# A minibinder against an XRE family regulator, change by change

The surface we are looking at is a patch of helices and connecting loops, with aromatic, polar and acidic side chains, on an XRE family transcriptional regulator from Limosilactobacillus. The binder covering it was a three-helix protein of 80 residues.

Here is the target: MDNLNEIAQELIKFEREHDMNDNQVAFGSHLSVERIHDIKSGNSNATDEEAELIERFMQSNNTSND

And here is the starting binder: SKENYSPAETAEYVAHVRKQAADFIEALKSKGKEQALKDIAKMRPLVAEALEEAGNNKEIRKALKEFQKALDDYERKLNA

Predicted starting complex, target first:
């Protein structure tokens, strides 16, 4: 039902948990801030490549203290 | 790691880093001092990680060190 928003929901949660904004996520995922904004808002679906880049960035930051 | 980037890939990534740096610093200008300092503190580890991933690629390292300097300069301006 909301599968096209799965990465968007993860991004929203990640930004809140890590106190980051779209500029910081864009830099860390090697994407433009415009693409991060569009993906987060649901205006455009992430491609498989974009989703992989975003997921890798989030995973690298979720493993602190491990 | 980006140490194996071709010259073209390196140039493209360098341009991306410089644009991201300029956009980030510009976005700080619309924020209060406290929020700007917080945003800078969050960006620093991201730039540090990118430097580690750059390996021995001198052009990428130079662009990332310019970003670090820009963060340092703006923070100094905020605290002046």
């Amino acid at each position: 039902m909301d599968n096209l928003n799965e990465i968007a929901q993860e991004l929203i949660k990640f930004e809140r948990e890590h106190d980051m904004n779209d500029n910081q996520v864009a830099f860390g995922s090697h994407l433009s801030v415009e693409r991060i904004h569009d993906i987060k808002s649901g205006n455009s679906n992430a491609t498989d490549e974009e989703a992989e880049l975003i997921e890798r960035f989030m995973q690298s930051n979720n493993t602190s203290n491990d | 790691s980006k140490e194996n980037y071709s010259p073209a890939e390196t140039a493209e990534y360098v341009a991306h880093v410089r644009k991201q740096a300029a956009d980030f610093i510009e976005a700080l200008k619309s924020k209060g001092k406290e929020q700007a300092l917080k945003d800078i503190a969050k960006m620093r580890p991201l730039v540090a990680e990118a430097l580690e991933e750059a390996g021995n690629n001198k052009e990428i390292r130079k662009a990332l060190k310019e970003f670090q300097k820009a963060l340092d300069d703006y923070e100094r301006k905020l605290n002046a």

Every structure and outcome here was computed, and none was measured.

At the start, all three binder helices met target Phe27. Helix 1 also reached the target loop carrying His30 and Leu31, while helix 2 lay against target Asp19, Gln24 and Phe57. Each mutant was made from the working design, meaning the best so far, and compared with it.

## K31Y/M43F

We begin with binder Lys31, a loop residue that grazed target Asn21, and Met43 in helix 2, which rested against target Gln24 and Phe27. In the presence of K31Y/M43F, predicted binding appeared greatly diminished. No reliable bound arrangement emerged, and the pair was dropped. A rigid ring may fit poorly where flexible methionine lay, though Tyr31 could share the blame.

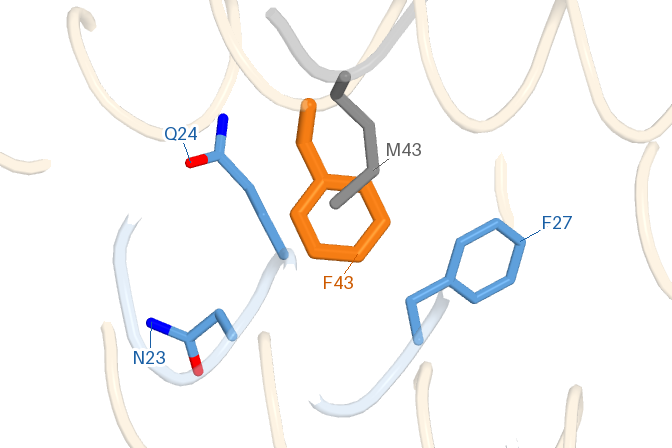
M43F, with the old side chain in gray, the new one in orange, and target Asn23, Gln24 and Phe27 in blue. Here and below, any dashes link polar atoms that lie close in one sampled model; some don't hold up in repeat predictions, and the text doesn't count them.

## E49D/A50E

Further along binder helix 2, Glu49 had no lasting target contact, and Ala50 touched target Phe27. Computed for E49D/A50E: essentially unaltered binding, so the working design stayed. Glu50 still met Phe27 and added contact and a hydrogen bond with target His30. Perhaps the cost of stripping water from a carboxylate cancelled that gain.

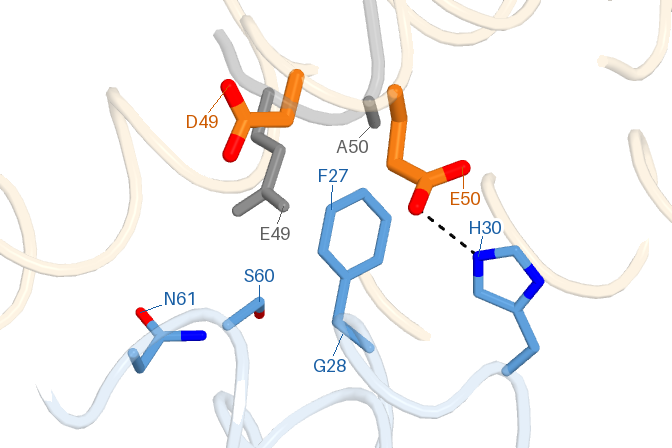
A50E and E49D, with target Phe27, His30, Ser60 and Asn61.

## A27G/L46I

Binder Ala27, in helix 1, only brushed target Asn23, whereas Leu46, in helix 2, sat against target Gln24, Phe27 and Phe57. With A27G/L46I, the modelled complex seemed far more loosely bound. The binder could not be placed with confidence, and neither change was kept. Glycine and beta-branched isoleucine both suit helices less than the residues they replaced, so either could be responsible.

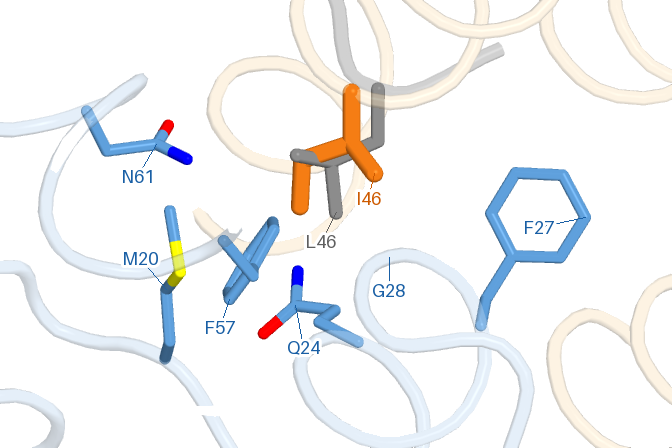
L46I among target Met20, Gln24, Phe27 and Phe57.

## K2M/E49K

Lys2, in the binder's opening loop, leaned on target His30, while binder Glu49 had no steady partner. Per the model, K2M/E49K probably boosted affinity, and this became the working design.

Lys49 formed a hydrogen bond to target Ser60, although Met2 hardly reached His30 and binder Val17 left target Phe27. The new bond may explain the gain, as may placing a positive charge at 49 against an acidic target, but neither change was tested alone.

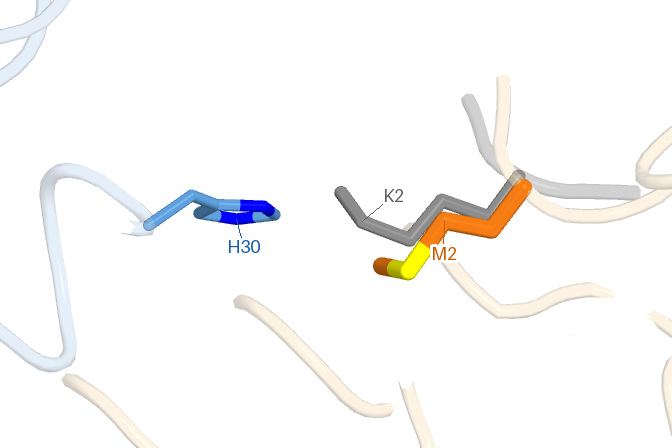
K2M beside target His30.

## Q20V/A48E

Binder Gln20, in helix 1, touched target Phe27 and hydrogen-bonded to the backbone of target Leu31. Ala48, in helix 2, made no stable contact. Against the working design, Q20V/A48E was predicted to bind far more strongly, and both changes were carried forward.

Val20 kept only the Phe27 contact, and Glu48 found no partner. But notice the neighbours: binder His16 gained hydrogen bonds to the backbone of target Ala26 and Phe27, and binder Val17 returned to Phe27. A shorter residue at 20 plausibly let helix 1 settle better.

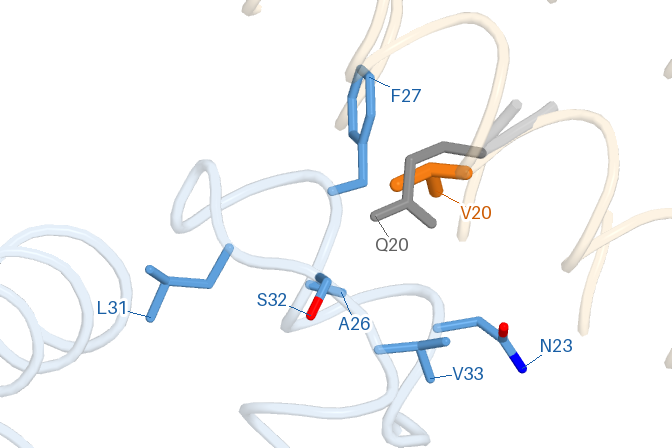
Q20V, with target Ala26, Phe27 and Leu31.

## H16V/V20Q

Besides those backbone bonds, binder His16 lay against target His30 and Leu31, while Val20 met target Phe27. In the presence of H16V/V20Q, computed binding appeared sharply diminished, and the mutant was set aside.

Val16 had no persistent contact, and binder Lys49 lost its bond to target Ser60. Gln20 touched Phe27 and bonded to the backbone of target Ala26 and Leu31, evidently without compensating. Losing histidine and restoring the longer glutamine may both have hurt.

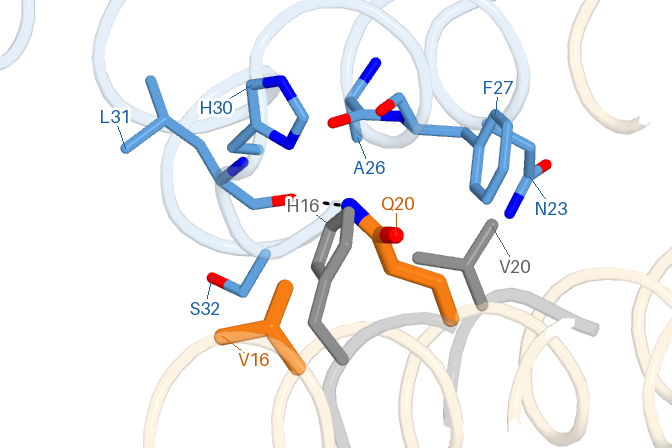
V20Q and H16V, with target Ala26, Phe27, His30 and Leu31.

## H16M/K49Q

This mutant replaced the same binder histidine, with its hold on the target backbone and loop, along with Lys49, the partner of target Ser60. Computed for H16M/K49Q: much weaker binding. It gave no trustworthy pose and was discarded. Methionine offers neither a ring nor histidine's hydrogen bonding, which may matter, but Gln49 could have contributed.

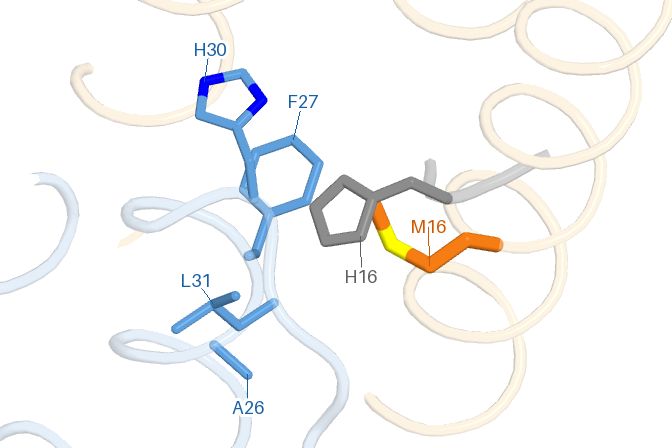
H16M near target Ala26, Phe27, His30 and Leu31.

## V20S/R76K

Binder Val20 rested on target Phe27, and Arg76, in helix 3, had no regular contact. With V20S/R76K, the predicted complex seemed more tightly bound, making this the working design.

Ser20 still touched Phe27, and Lys76 stayed unengaged. Binder His16 gave up its bond to the backbone of target Ala26 but now pressed against Phe27. One reading is that shrinking residue 20 again made room for the histidine ring.

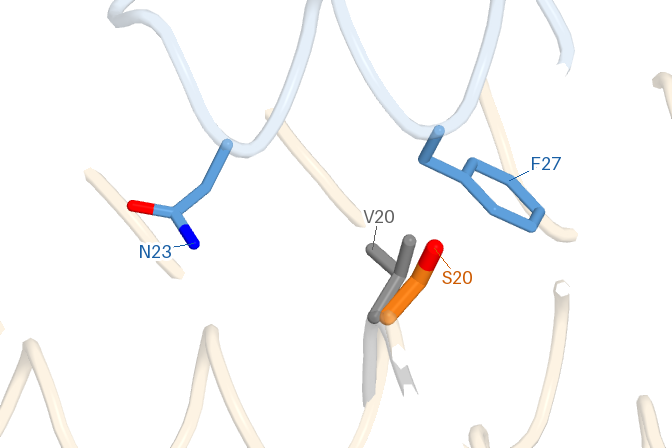
V20S beside target Asn23 and Phe27.

## D39P/K42R

In binder helix 2, Asp39 hydrogen-bonded to target Asn21 and, through its own backbone, to Gln24. Binder Lys42 bonded to the backbone of target His18 and lay along Asp19, Met20 and Gln24. Per the model, D39P/K42R probably left affinity about the same, and it was not adopted.

Arg42 reproduced the lysine's contacts, while Pro39 kept only the Gln24 bond. Binder Phe24 gained contact with target Gln24, and binder Lys38 a salt bridge to Asp19. The Asn21 bond was apparently dispensable, or offset by these gains.

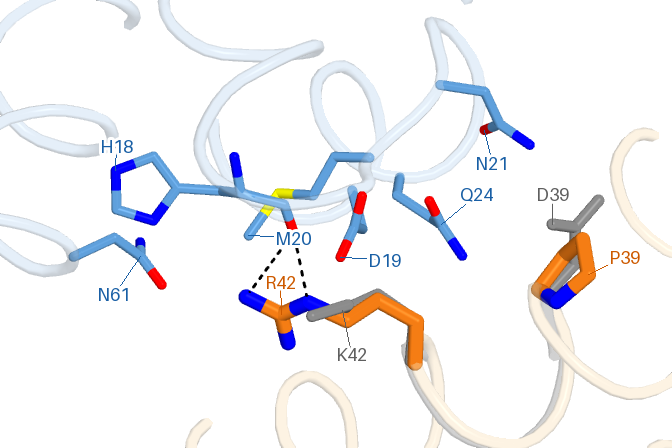
K42R and D39P, with target His18, Asp19, Met20, Asn21 and Gln24.

## H16E/D39E

By now binder His16 touched target Phe27, His30 and Leu31 and bonded to the Phe27 backbone, while Asp39 linked to target Asn21 and Gln24. H16E/D39E versus the working design: weaker predicted binding, so it was not kept.

Glu39 preserved the aspartate's bonds. Glu16 touched His30 and bonded to the Leu31 backbone, but left Phe27. That points to the missing ring as the likelier cause.

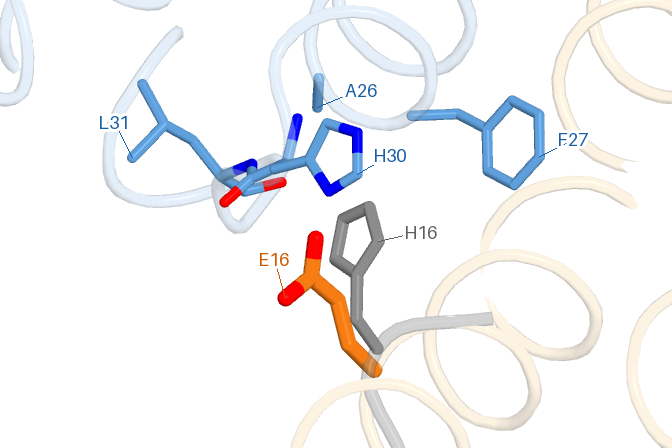
H16E, with target Ala26, Phe27, His30 and Leu31.

## S20P/N56D

Binder Ser20 sat against target Phe27, and Asn56, in a binder loop, had no consistent contact. In the presence of S20P/N56D, modelled binding appeared greatly diminished, and the working design stood.

Pro20 still met Phe27 and Asp56 remained free, but binder His16 lost its hold on target Phe27 and Leu31. Proline lacks the amide hydrogen that a helix uses, so it may have distorted helix 1 and displaced the histidine a turn away.

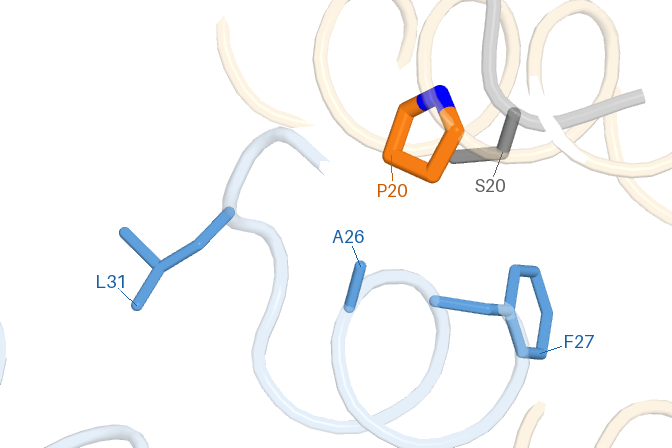
S20P near target Ala26, Phe27 and Leu31.

## D23Y/L64Y

Binder Asp23, in helix 1, touched target Val33 and sat near the similarly charged Glu34. Leu64 reached target Phe27 from helix 3. Computed for D23Y/L64Y: far weaker binding. The mutant was dropped, with no dependable structure to explain it. Any relief of charge repulsion was perhaps outweighed by tyrosine's bulk at one site or both.

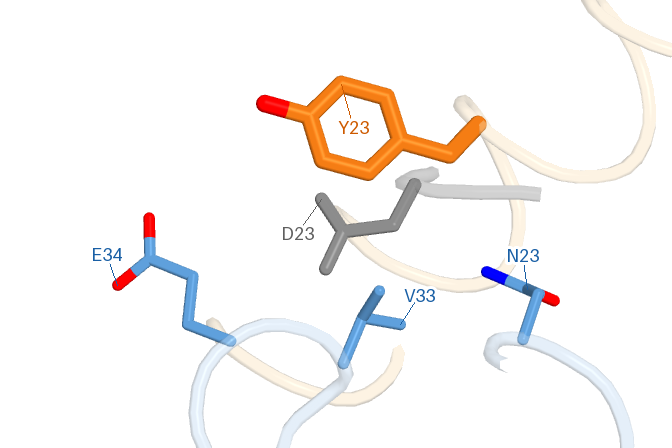
D23Y, with target Asn23, Val33 and Glu34.

## K19Y/D39G

Binder Lys19, in helix 1, formed a salt bridge with target Glu34, and Asp39 bonded to target Asn21 and Gln24. With K19Y/D39G, the computed complex seemed much more loosely bound, and neither change survived.

Tyr19 made no lasting contact, Gly39 kept only the backbone bond to Gln24, and binder Asp23 left target Val33. Since the Pro39 mutant had tolerated losing the Asn21 bond, suspicion falls on the broken salt bridge or on glycine's flexibility.

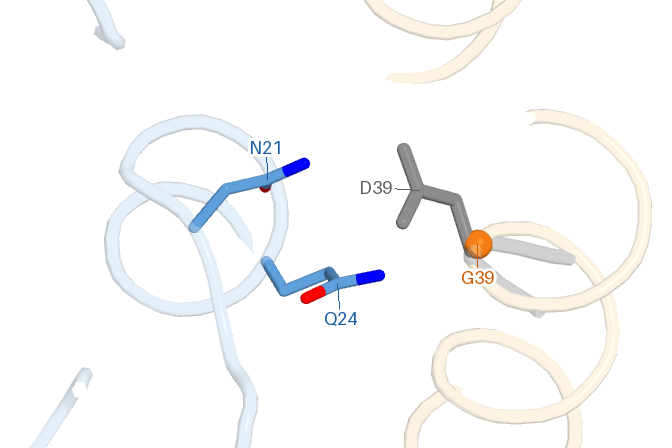
D39G beside target Asn21 and Gln24.

## F24K/F67N

Here two binder rings were replaced: Phe24 in helix 1, against target Asn23, and Phe67 in helix 3, against target Phe27. Per the model, F24K/F67N probably lowered affinity greatly. No convincing pose was found, and the pair was left behind. Polar side chains here may have disturbed the binder's own core as well as the interface.

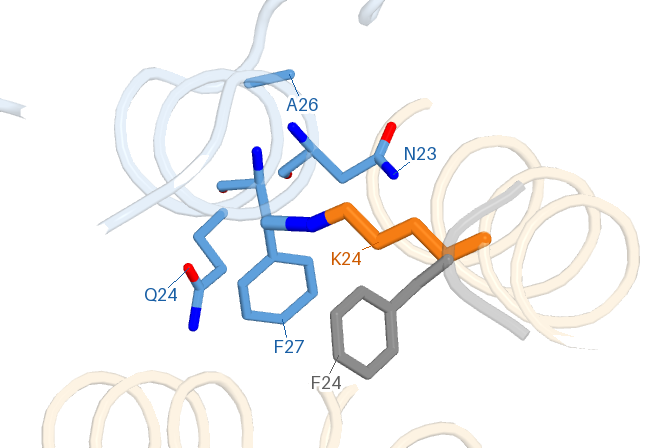
F24K, with target Asn23, Gln24, Ala26 and Phe27.

## L46A/F67I

Binder Leu46 was nestled among target Met20, Gln24, Phe27 and Phe57, and Phe67 adjoined target Phe27. Against the working design, L46A/F67I was predicted to be far weaker, and was rejected.

Both new residues touched Phe27, but Ala46 reached nothing else. Binder Lys42 shifted from target His18 and Met20 toward Asp19, and binder Asp39 lost its Gln24 bond. Alanine was probably too small to seat helix 2, although Ile67 may have added to the loss.

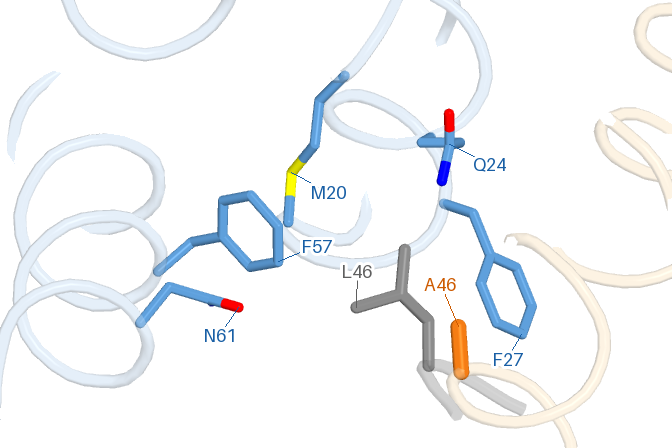
L46A among target Met20, Gln24, Phe27 and Phe57.

## H16F/S20A

We return to binder His16, bonded to the target Phe27 backbone and touching Phe27, His30 and Leu31, and to Ser20, also on Phe27. In the presence of H16F/S20A, predicted binding appeared essentially unaffected, so the working design was retained.

Phe16 touched the same residues without the hydrogen bond, and Ala20 only skimmed Phe27. This suggests that a flat ring at 16 mattered more than the bond itself.

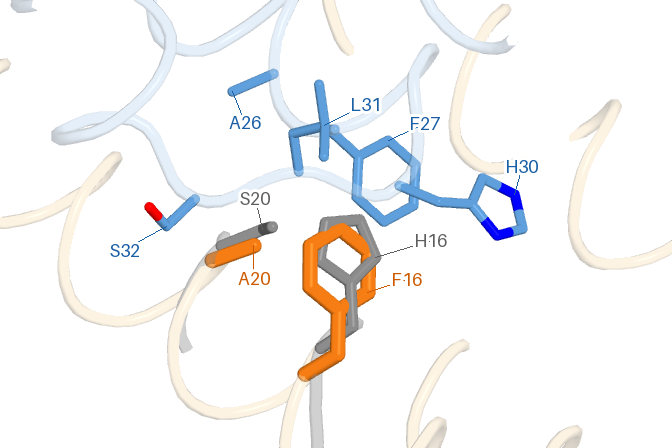
H16F and S20A, with target Phe27, His30 and Leu31.

## Y13W/L46N

Binder Tyr13, in helix 1, lay against target His30, and Leu46 against target Met20, Gln24, Phe27 and Phe57. Computed for Y13W/L46N: much weaker binding, and the changes were not taken up.

Trp13 kept the His30 contact, but Asn46 held only Phe27. Binder Asp39 and Lys42 both came away from target Gln24, though Lys42 gained a salt bridge to Asp19. A short polar amide likely suited this largely hydrophobic site poorly.

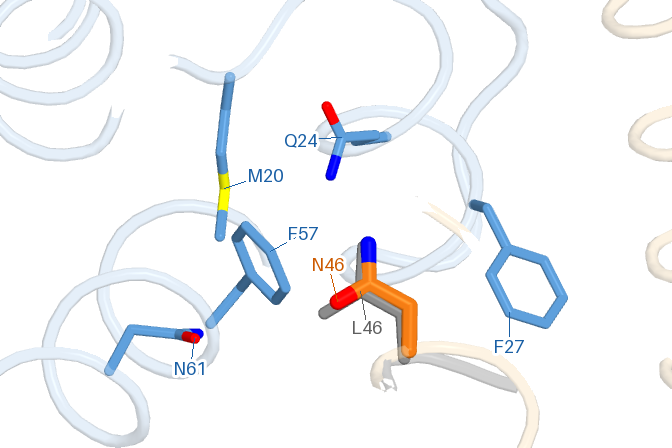
L46N, with target Met20, Gln24, Phe27 and Phe57.

## What this target wants from a binder

The best design carried K2M/Q20S/A48E/E49K/R76K. It had a confidently modelled interface and was predicted to bind far better than the start.

Here is its sequence: SMENYSPAETAEYVAHVRKSAADFIEALKSKGKEQALKDIAKMRPLVEKALEEAGNNKEIRKALKEFQKALDDYEKKLNA

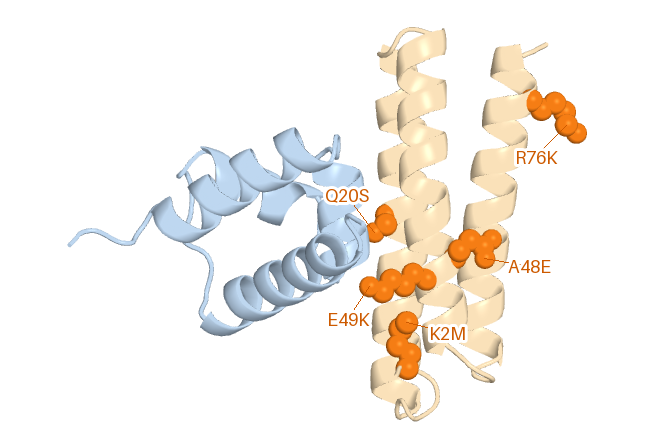
The whole final complex, with the target in pale blue, the binder in pale orange and side chains that differ from the start as orange spheres.

So what should we take away? The predictions favored surrounding target Phe27 with hydrophobic side chains, here binder Met43, Leu46, Val47, Ala50, Leu64 and Phe67. Leucine at 46 also reached target Met20, Gln24 and Phe57, and every mutant replacing it fared far worse.

On binder helix 1, they favored a ring at 16, histidine or phenylalanine, against target Phe27, His30 and Leu31, with a small residue such as serine or alanine at 20. Around the edge, the favored design used positive side chains: binder Lys19 to target Glu34, lysine at 42 to the target His18 backbone, where arginine also served, and Lys49 to target Ser60.

Because changes came in pairs, these assignments remain inferences. With that caution, the predictions argued against proline or glutamine at binder position 20, losing the ring at 16, and putting polar or bulkier residues in place of the large hydrophobic ones around target Phe27.